# Mutations in a minibinder against peptide-methionine (R)-S-oxide reductase

The target was a eukaryotic peptide-methionine (R)-S-oxide reductase.

Target sequence: MASNPIPVEKSEEEWRAILSPEQFHILRQKGTEPKGTGHYDKFYDEGVYKCAGCGTPLYKSTTKFDSGCGWPAFFEGLPGTINRSPDPDGRRTEITCAACGGHLGHVFKGEGHPVPTDERHCVNSVSIKFVPAP

Starting binder sequence: SEEERRRRNAYFYYYFRLKRALAARGITLPPLKYGPDYYDLDYIRRLYAKYGVEFDEDFKEYEYYPP

Predicted complex (target, then binder):
């Protein structure tokens, strides 16, 4: 089945009402948490990571791997949930939640990591929320 | 503007680093709030002083962006 999530549209005021200042900075203003500071950087519990803004499931724990880069890394998002957009400077490719447009981080290809997709979704811990497996 | 973006990045750079440093000591910072101290780096400096953590004026923007 097609897996495109239902769009979530909110005004800036509405986002500020539900997001912490940290979450707003990263999800809505495209900020980045510093290397090695994120809660999920060295976290490998079984479950699902959802968008911290809108709750859309984005990544399964089974796609999380240790890239050594200081941010949570995933090699594949859930189908249809991750949008890609080149940064204005053309060097990096931004990844966003397909439902709400929340900034997640960037995707890198061809780095030679031993993962099925040869991709690294480099994701801010603040942009996601872990839900443990039942 | 570029200057506003850099100011926001510095504010959160220092906040997140303080949060991590204090977590290692078992201390949880109060949540940040919107309002007059939002994006105010002097507020963050006062937090560092309150908890006895040295404020390193050398903002390292490259550690702020993934490789």
């Amino acid at each position: 089945m097609a897996s495109n999530p239902i769009p979530v549209e909110k005004s800036e005021e509405e986002w500020r009402a539900i997001l912490s200042p940290e979450q707003f900075h990263i999800l809505r203003q495209k900020g980045t948490e510093p290397k090695g500071t994120g809660h999920y950087d060295k976290f490998y519990d079984e479950g699902v990571y959802k968008c911290a803004g809108c709750g859309t499931p984005l990544y399964k724990s089974t796609t999380k791997f240790d890239s050594g880069c200081g941010w949570p890394a995933f090699f594949e998002g859930l189908p249809g949930t991750i949008n890609r957009s080149p940064d204005p400077d053309g060097r990096r490719t931004e990844i966003t939640c397909a439902a709400c447009g929340g900034h997640l981080g960037h995707v890198f290809k061809g780095e030679g990591h031993p993962v099925p997709t040869d991709e690294r979704h480099c994701v801010n811990s603040v942009s996601i929320k872990f839900v443990p497996a039942p | 503007s570029e200057e506003e973006r850099r100011r926001r990045n510095a504010y959160f750079y220092y906040y997140f680093r303080l949060k991590r440093a204090l977590a290692a000591r078992g201390i949880t910072l109060p949540p940040l709030k919107y309002g007059p101290d939002y994006y105010d780096l002097d507020y963050i400096r006062r937090l560092y002083a309150k908890y006895g953590v040295e404020f390193d004026e050398d903002f390292k923007e490259y550690e702020y962006y993934p490789p």

All structures, and all gains, losses and ties in binding, were computed rather than measured.

## 1. Binder positions 12 and 38

The design with glutamine in place of Phe12 and tryptophan in place of Tyr38 was predicted to be a weaker binder than the starting sequence, which remained the running best. Phe12, on the binder's first helix, had rested against target Pro21, Glu22 and His25, and Tyr38, in a loop, against the same proline. The variant could not be placed reliably, so its contacts were unknown.

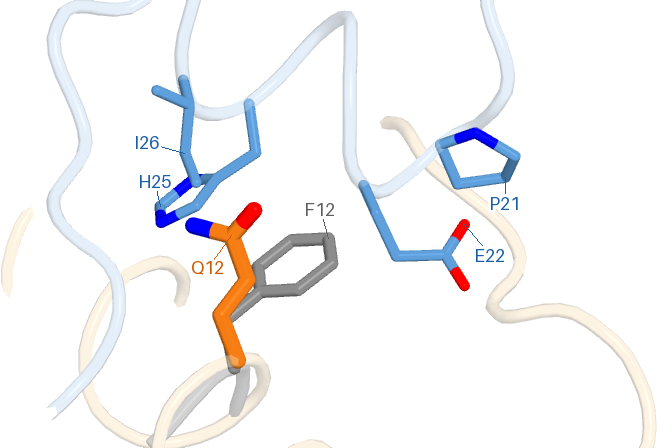
Glutamine (orange) in place of Phe12 (gray), overlaid on the earlier pose, with target Pro21, Glu22 and His25 (blue). The close-ups each come from a single predicted structure, whose polar contacts are dashed; the discussion ignores those that don't recur across predictions.

## 2. Binder positions 12 and 32

With glutamine in place of Phe12 and histidine in place of Leu32, predicted recognition of the target was far poorer. Loop residue Leu32 had joined Phe12 in covering target Pro21 and Glu22. No dependable complex emerged, but two more polar side chains plausibly made poor partners for the proline's nonpolar ring.

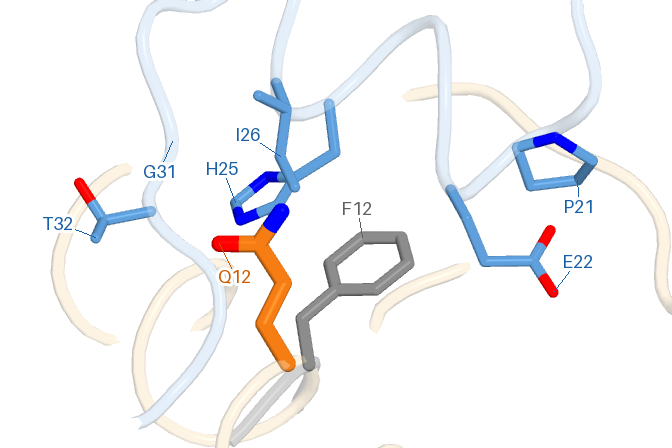
Glutamine in place of Phe12, overlaid on the earlier pose, with target Pro21, Glu22, His25 and Ile26.

## 3. Binder positions 35 and 66

With glutamate in place of Gly35 and histidine in place of Pro66, the modelled interface bound better, and this design became the running best. Loop position 35 made no lasting contact before or after. Near the binder's C-terminus, His66 kept the proline's packing against target Trp71, reached target Cys122, and hydrogen-bonded to target Asn124 and, through its own backbone, to target Arg92. A ring able both to pack and to hydrogen-bond may have suited this mixed surface, although neither mutation was tested alone. Elsewhere, binder Lys19 gained a salt bridge with target Glu22, while binder Tyr38 left target Pro21.

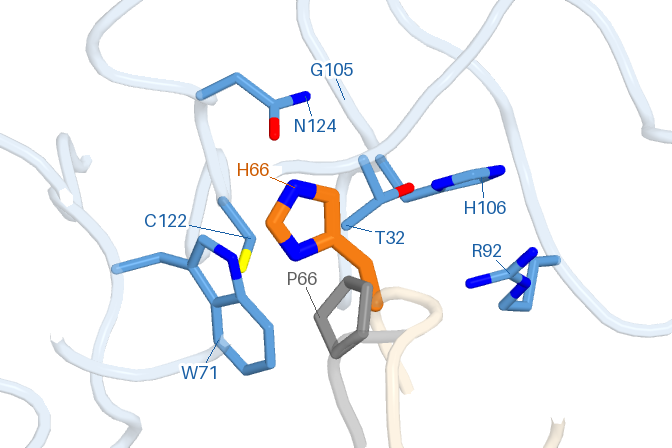
Histidine in place of Pro66, with target Trp71, Arg92, Cys122 and Asn124.

## 4. Binder positions 39 and 67

Following the introduction of phenylalanine in place of Tyr39 and alanine in place of Pro67, the binder was expected to bind far less tightly. Loop residue Tyr39 had only grazed target Gln29, and the terminal Pro67 had leaned on target Trp71. The variant's placement was uncertain, and these modest contacts did not explain so large a loss.

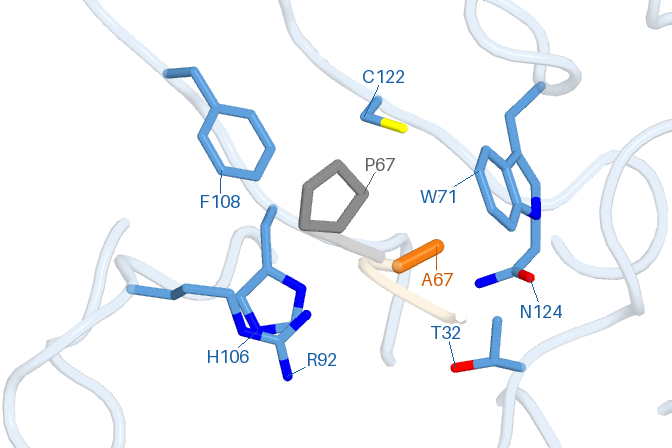
Alanine in place of Pro67, overlaid on the earlier pose, with target Trp71, Arg92 and Cys122.

## 5. Binder position 23

The design with arginine in place of Ala23 was predicted to bind more tightly than the running best, and replaced it. Alanine, on the first helix, had made no stable contact, whereas arginine hydrogen-bonded to the backbone of target Thr37. The gain probably came from a hydrogen-bond donor long enough to reach this target loop.

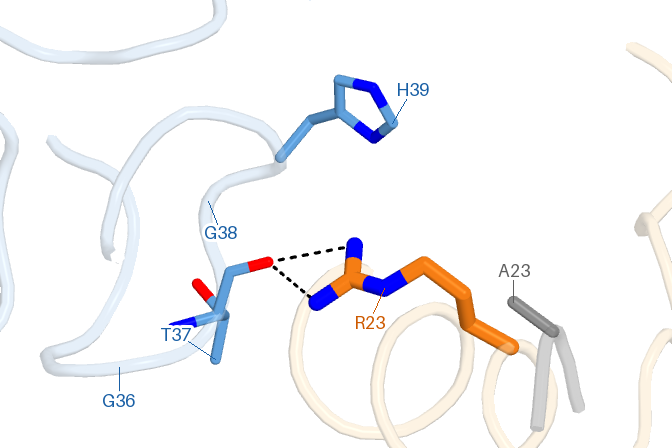
Arginine in place of Ala23, with target Gly36, Thr37, Gly38 and His39.

## 6. Binder positions 12 and 24

The design with tyrosine in place of Phe12 and arginine in place of Ala24 was computed to be a much weaker binder than the running best. Helix residue Ala24 had no steady partner, and the variant gave no trustworthy pose. An added hydroxyl may have fitted poorly where Phe12 met target Pro21, Glu22 and His25, but the arginine could also have contributed.

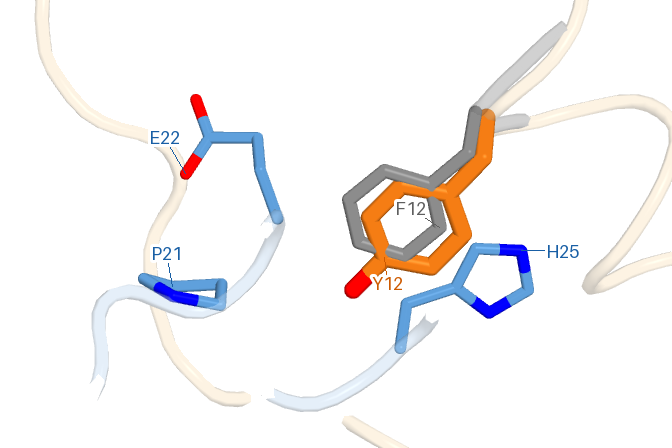
Tyrosine in place of Phe12, with target Pro21, Glu22 and His25.

## 7. Binder position 66

With tryptophan in place of His66, predicted recognition was intact but no better, so histidine stayed. Tryptophan preserved the packing against target Trp71 and the bond from the binder backbone to target Arg92, while adding contacts with target His106 and Cys122. The site apparently accommodated a larger ring without rewarding it.

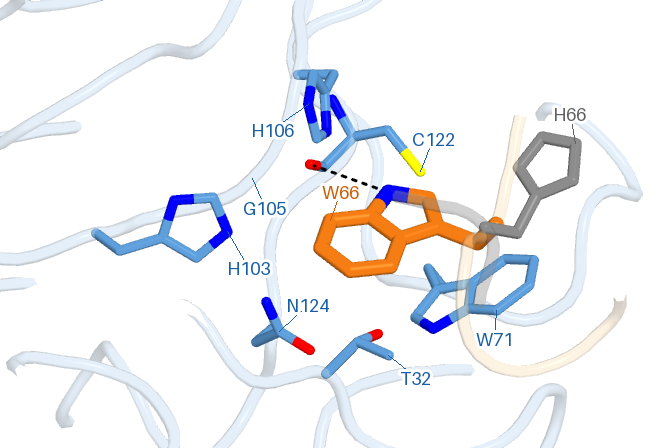
Tryptophan in place of His66, with target Trp71, His106 and Cys122.

## 8. Binder positions 9 and 34

With aspartate in place of Asn9 and lysine in place of Tyr34, the modelled interface bound about as well as before, and neither mutation was kept. Helix position 9 only brushed target His25 in either form. Loop residue Tyr34 had packed against target Arg16, Pro21 and Phe24 and hydrogen-bonded to the target backbone at Arg16, Leu19 and Ser20. Lysine instead bonded to that backbone at Ala17 and Leu19, suggesting that another long donor could stand in.

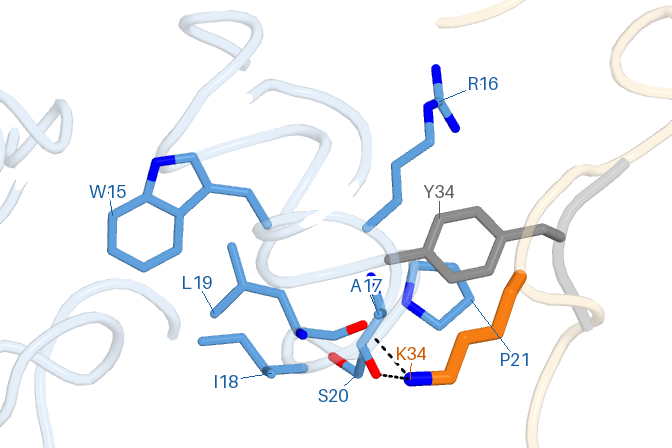
Lysine in place of Tyr34, with target Arg16, Ala17, Leu19 and Ser20.

## 9. Binder position 67

After receiving glutamine in place of Pro67, the binder was expected to bind about as tightly as the running best, which was retained. Glutamine kept the proline's contacts with target Trp71, Cys122 and Arg92, and added packing against target Thr32 and hydrogen bonds to target His106 and Asn124. The new bonds may only have repaid the cost of removing water from polar groups.

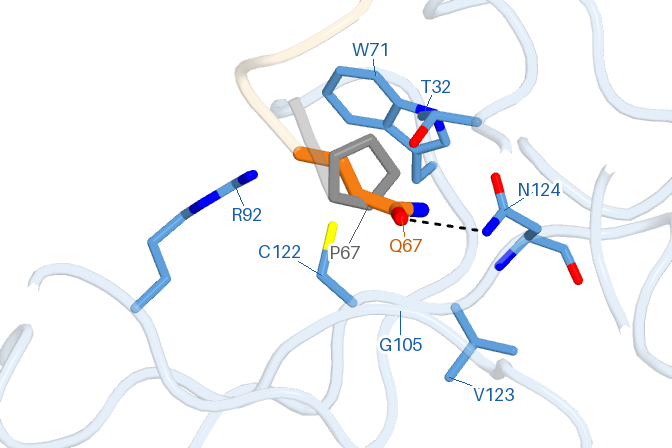
Glutamine in place of Pro67, with target Thr32, Trp71, Arg92 and Asn124.

## 10. Binder positions 17 and 39

The design with glutamate in place of Arg17 and asparagine in place of Tyr39 was predicted to bind less tightly than the running best. Helix residue Arg17 had packed against target Pro34, whereas the shorter glutamate merely skimmed target Pro34 and Thr37. Asn39 lost the tyrosine's faint contact with target Gln29, and binder Tyr34 withdrew from target Pro21 and Phe24. Poorer coverage of both prolines was a possible cause.

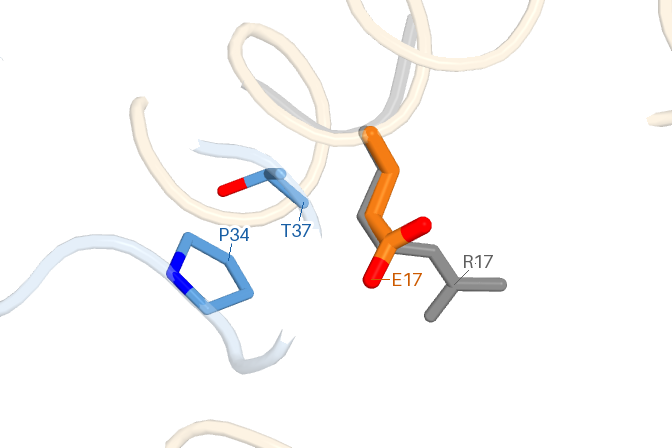
Glutamate in place of Arg17, with target Pro34 and Thr37.

## 11. Binder positions 13 and 16

The design with threonine in place of Tyr13 and asparagine in place of Phe16 was computed to be a far weaker binder. Both helix residues had lain against target Pro34, and Phe16 had also touched target Glu22, Ile26, Glu33 and Val126. No reliable pose was obtained, but small polar side chains presumably could not cover this partly hydrophobic patch.

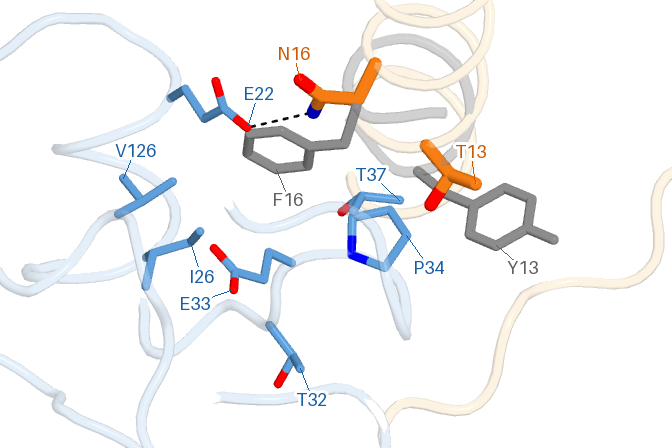
Threonine in place of Tyr13 and asparagine in place of Phe16, with target Ile26, Pro34 and Val126.

## 12. Binder positions 20 and 38

With alanine in place of Arg20 and proline in place of Tyr38, predicted recognition was better, and both mutations were carried forward. On the helix, alanine gave up the arginine's hydrogen bond to the backbone of target Gly36 but still packed against target Thr37. Position 38 had no stable contact in either form. Elsewhere, binder Arg8 gained a hydrogen bond to target His25, and binder Tyr15 settled against target Glu22. Contacts at the mutated positions did not explain the gain, though proline may have stiffened its loop.

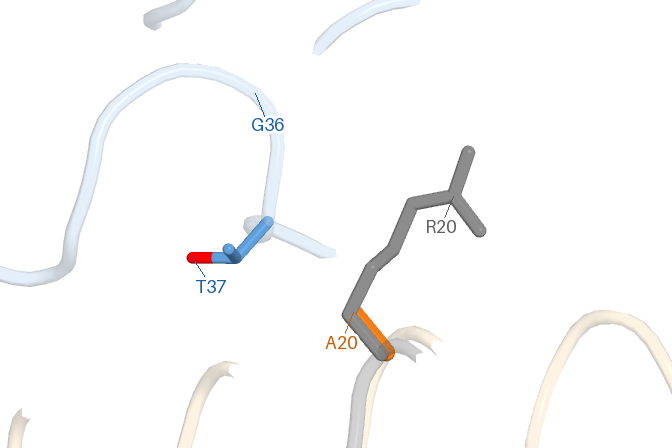
Alanine in place of Arg20, with target Gly36 and Thr37.

## 13. Binder positions 12 and 33

With tryptophan in place of Phe12 and serine in place of Lys33, the modelled interface bound much worse. Tryptophan still met target Pro21, Glu22 and His25, and even hydrogen-bonded to the histidine, while loop position 33 remained at the fringe of target Pro21. However, binder Arg8 lost its bond to target His25 and its packing against target Gln29. The bulkier ring may have disturbed its neighbours, although its effect was not isolated.

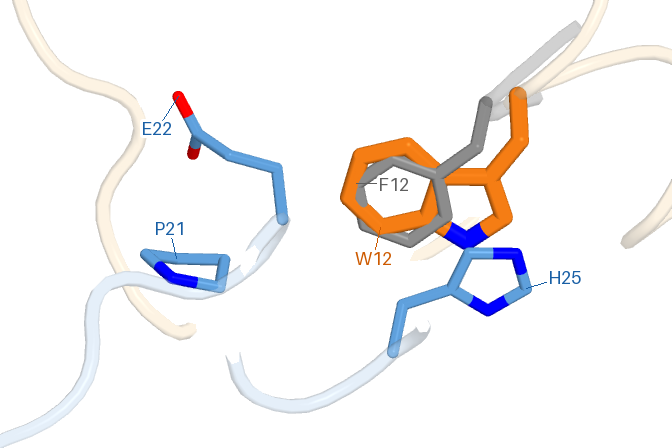
Tryptophan in place of Phe12, with target Pro21, Glu22 and His25.

## 14. Binder positions 16 and 17

Following the introduction of valine in place of Phe16 and tyrosine in place of Arg17, the binder was expected to bind much less tightly. Valine reached only target Pro34, losing target Glu22, Ile26, Glu33 and Val126. Tyrosine made only glancing contact with the proline that Arg17 had covered. Valine was probably too short for the site, though both mutations may have mattered.

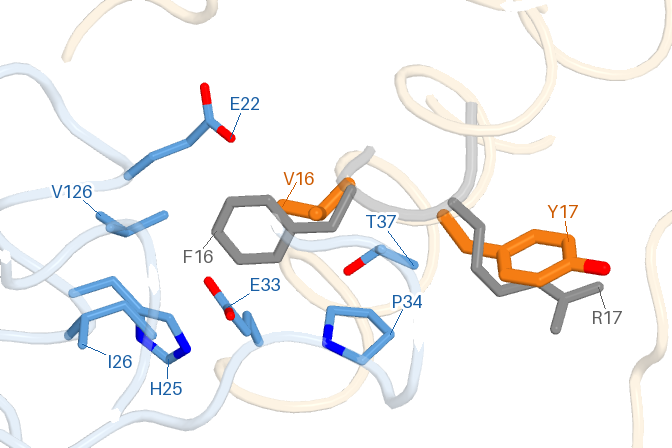
Valine in place of Phe16 and tyrosine in place of Arg17, with target Ile26, Pro34 and Val126.

## 15. Binder positions 23 and 32

The design with leucine in place of Arg23 and glutamine in place of Leu32 was predicted to bind far less tightly than the running best. Leucine lacked the arginine's hydrogen bond to the backbone of target Thr37 and scarcely reached its packing partner, target His39. Gln32 stayed against target Pro21, but binder Tyr34 lost its bonds to the target backbone at Leu19 and Ser20. Two separate anchors thus appeared to have loosened.

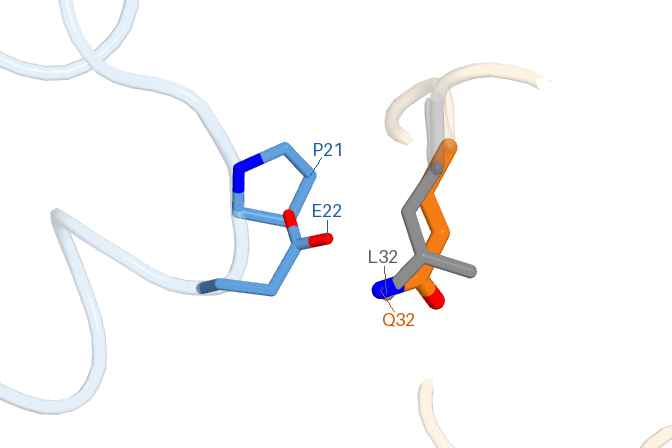
Glutamine in place of Leu32, with target Pro21 and Glu22.

## 16. Binder position 16

The design with tyrosine in place of Phe16 was computed to be a far weaker binder than the running best. Tyrosine kept most of the packing and added hydrogen bonds to target His25 and the backbone of target Glu22. However, it lost target Val126, and binder Arg8 lost its own bond to that histidine. One hydroxyl sufficed for the decline, suggesting that the site closely matched phenylalanine's size and nonpolar character.

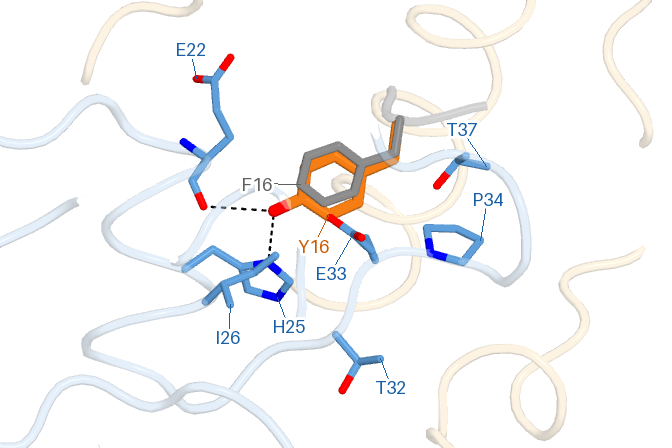
Tyrosine in place of Phe16, with target Glu22, His25, Ile26 and Pro34.

## 17. Binder positions 12 and 66

With asparagine in place of Phe12 and glutamine in place of His66, predicted recognition was much poorer. Asparagine kept target His25 but lost target Pro21 and Glu22. Glutamine kept target Trp71 but lost target Cys122 and Arg92. The salt bridge from binder Lys19 to target Glu22 also disappeared. Removing either ring could have accounted for the decline.

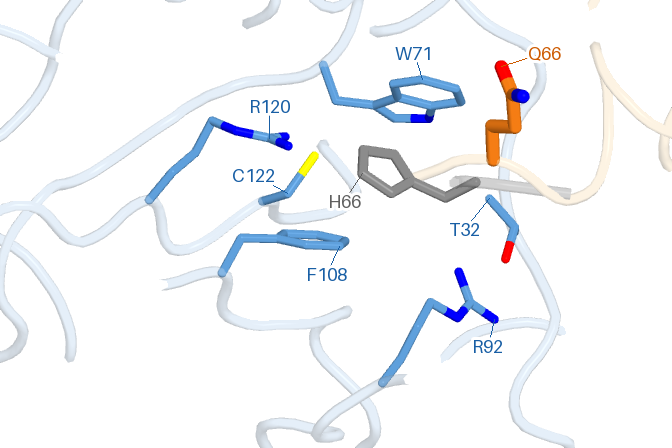
Glutamine in place of His66, with target Trp71, Arg92 and Cys122.

## 18. Binder positions 12 and 16

With asparagine in place of Phe12 and tyrosine in place of Phe16, the modelled interface bound far worse. The two phenylalanines had together covered the target surface from Pro21 across Ile26 to Pro34, and without them no credible pose was found. Because Tyr16 alone had caused a large predicted loss, the asparagine's share remained unknown.

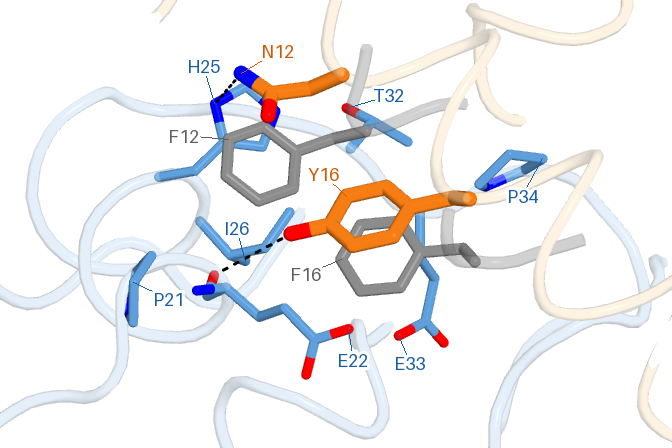
Asparagine in place of Phe12 and tyrosine in place of Phe16, with target Pro21, His25, Ile26 and Pro34.

## The final design and what the predictions favored

Design 12 was the overall best, with predicted binding far better than that of the starting sequence. It carried Ala20, Arg23, Glu35, Pro38 and His66.

Final binder sequence: SEEERRRRNAYFYYYFRLKAALRARGITLPPLKYEPDPYDLDYIRRLYAKYGVEFDEDFKEYEYYHP

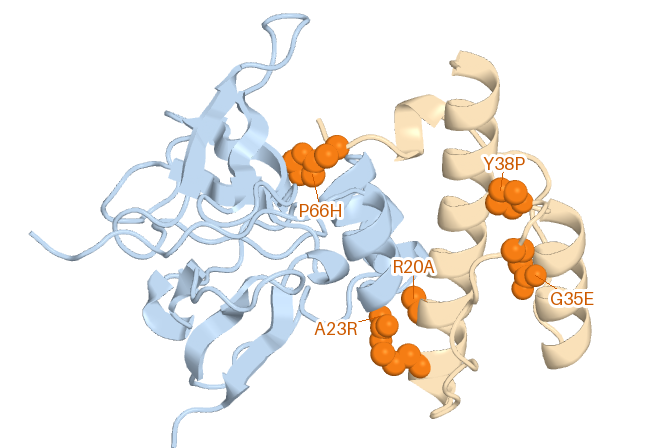
The final complex, with the target pale blue, the binder pale orange and side chains differing from the start as orange spheres.

The predictions favored a helix presenting two phenylalanines: binder Phe16 against target Ile26, Pro34 and Val126, and binder Phe12 against target Pro21, Glu22 and His25. Every design replacing either fared worse, although only position 16 was tested alone. Around this core, binder Tyr13 and Arg17 covered target Pro34, and binder Leu32 covered target Pro21.

At the edges, the predictions favored long hydrogen-bond donors, most clearly binder Arg23 reaching the backbone of target Thr37. Binder Arg8 bonded to target His25 and Gln29, binder Lys19 paired with target Glu22, and binder Tyr64 bonded to target His25 and Thr32, though these three were never varied. Alanine sufficed at binder position 20, while position 34 accepted tyrosine or lysine. Beside target Trp71, binder position 66 accepted histidine or tryptophan, and position 67 proline or glutamine.

The predictions argued against shrinking, enlarging or adding polarity to the central phenylalanines, and against uncovering the two target prolines. Extra hydrogen bonds in that core did not compensate for the loss of a well-fitting nonpolar ring.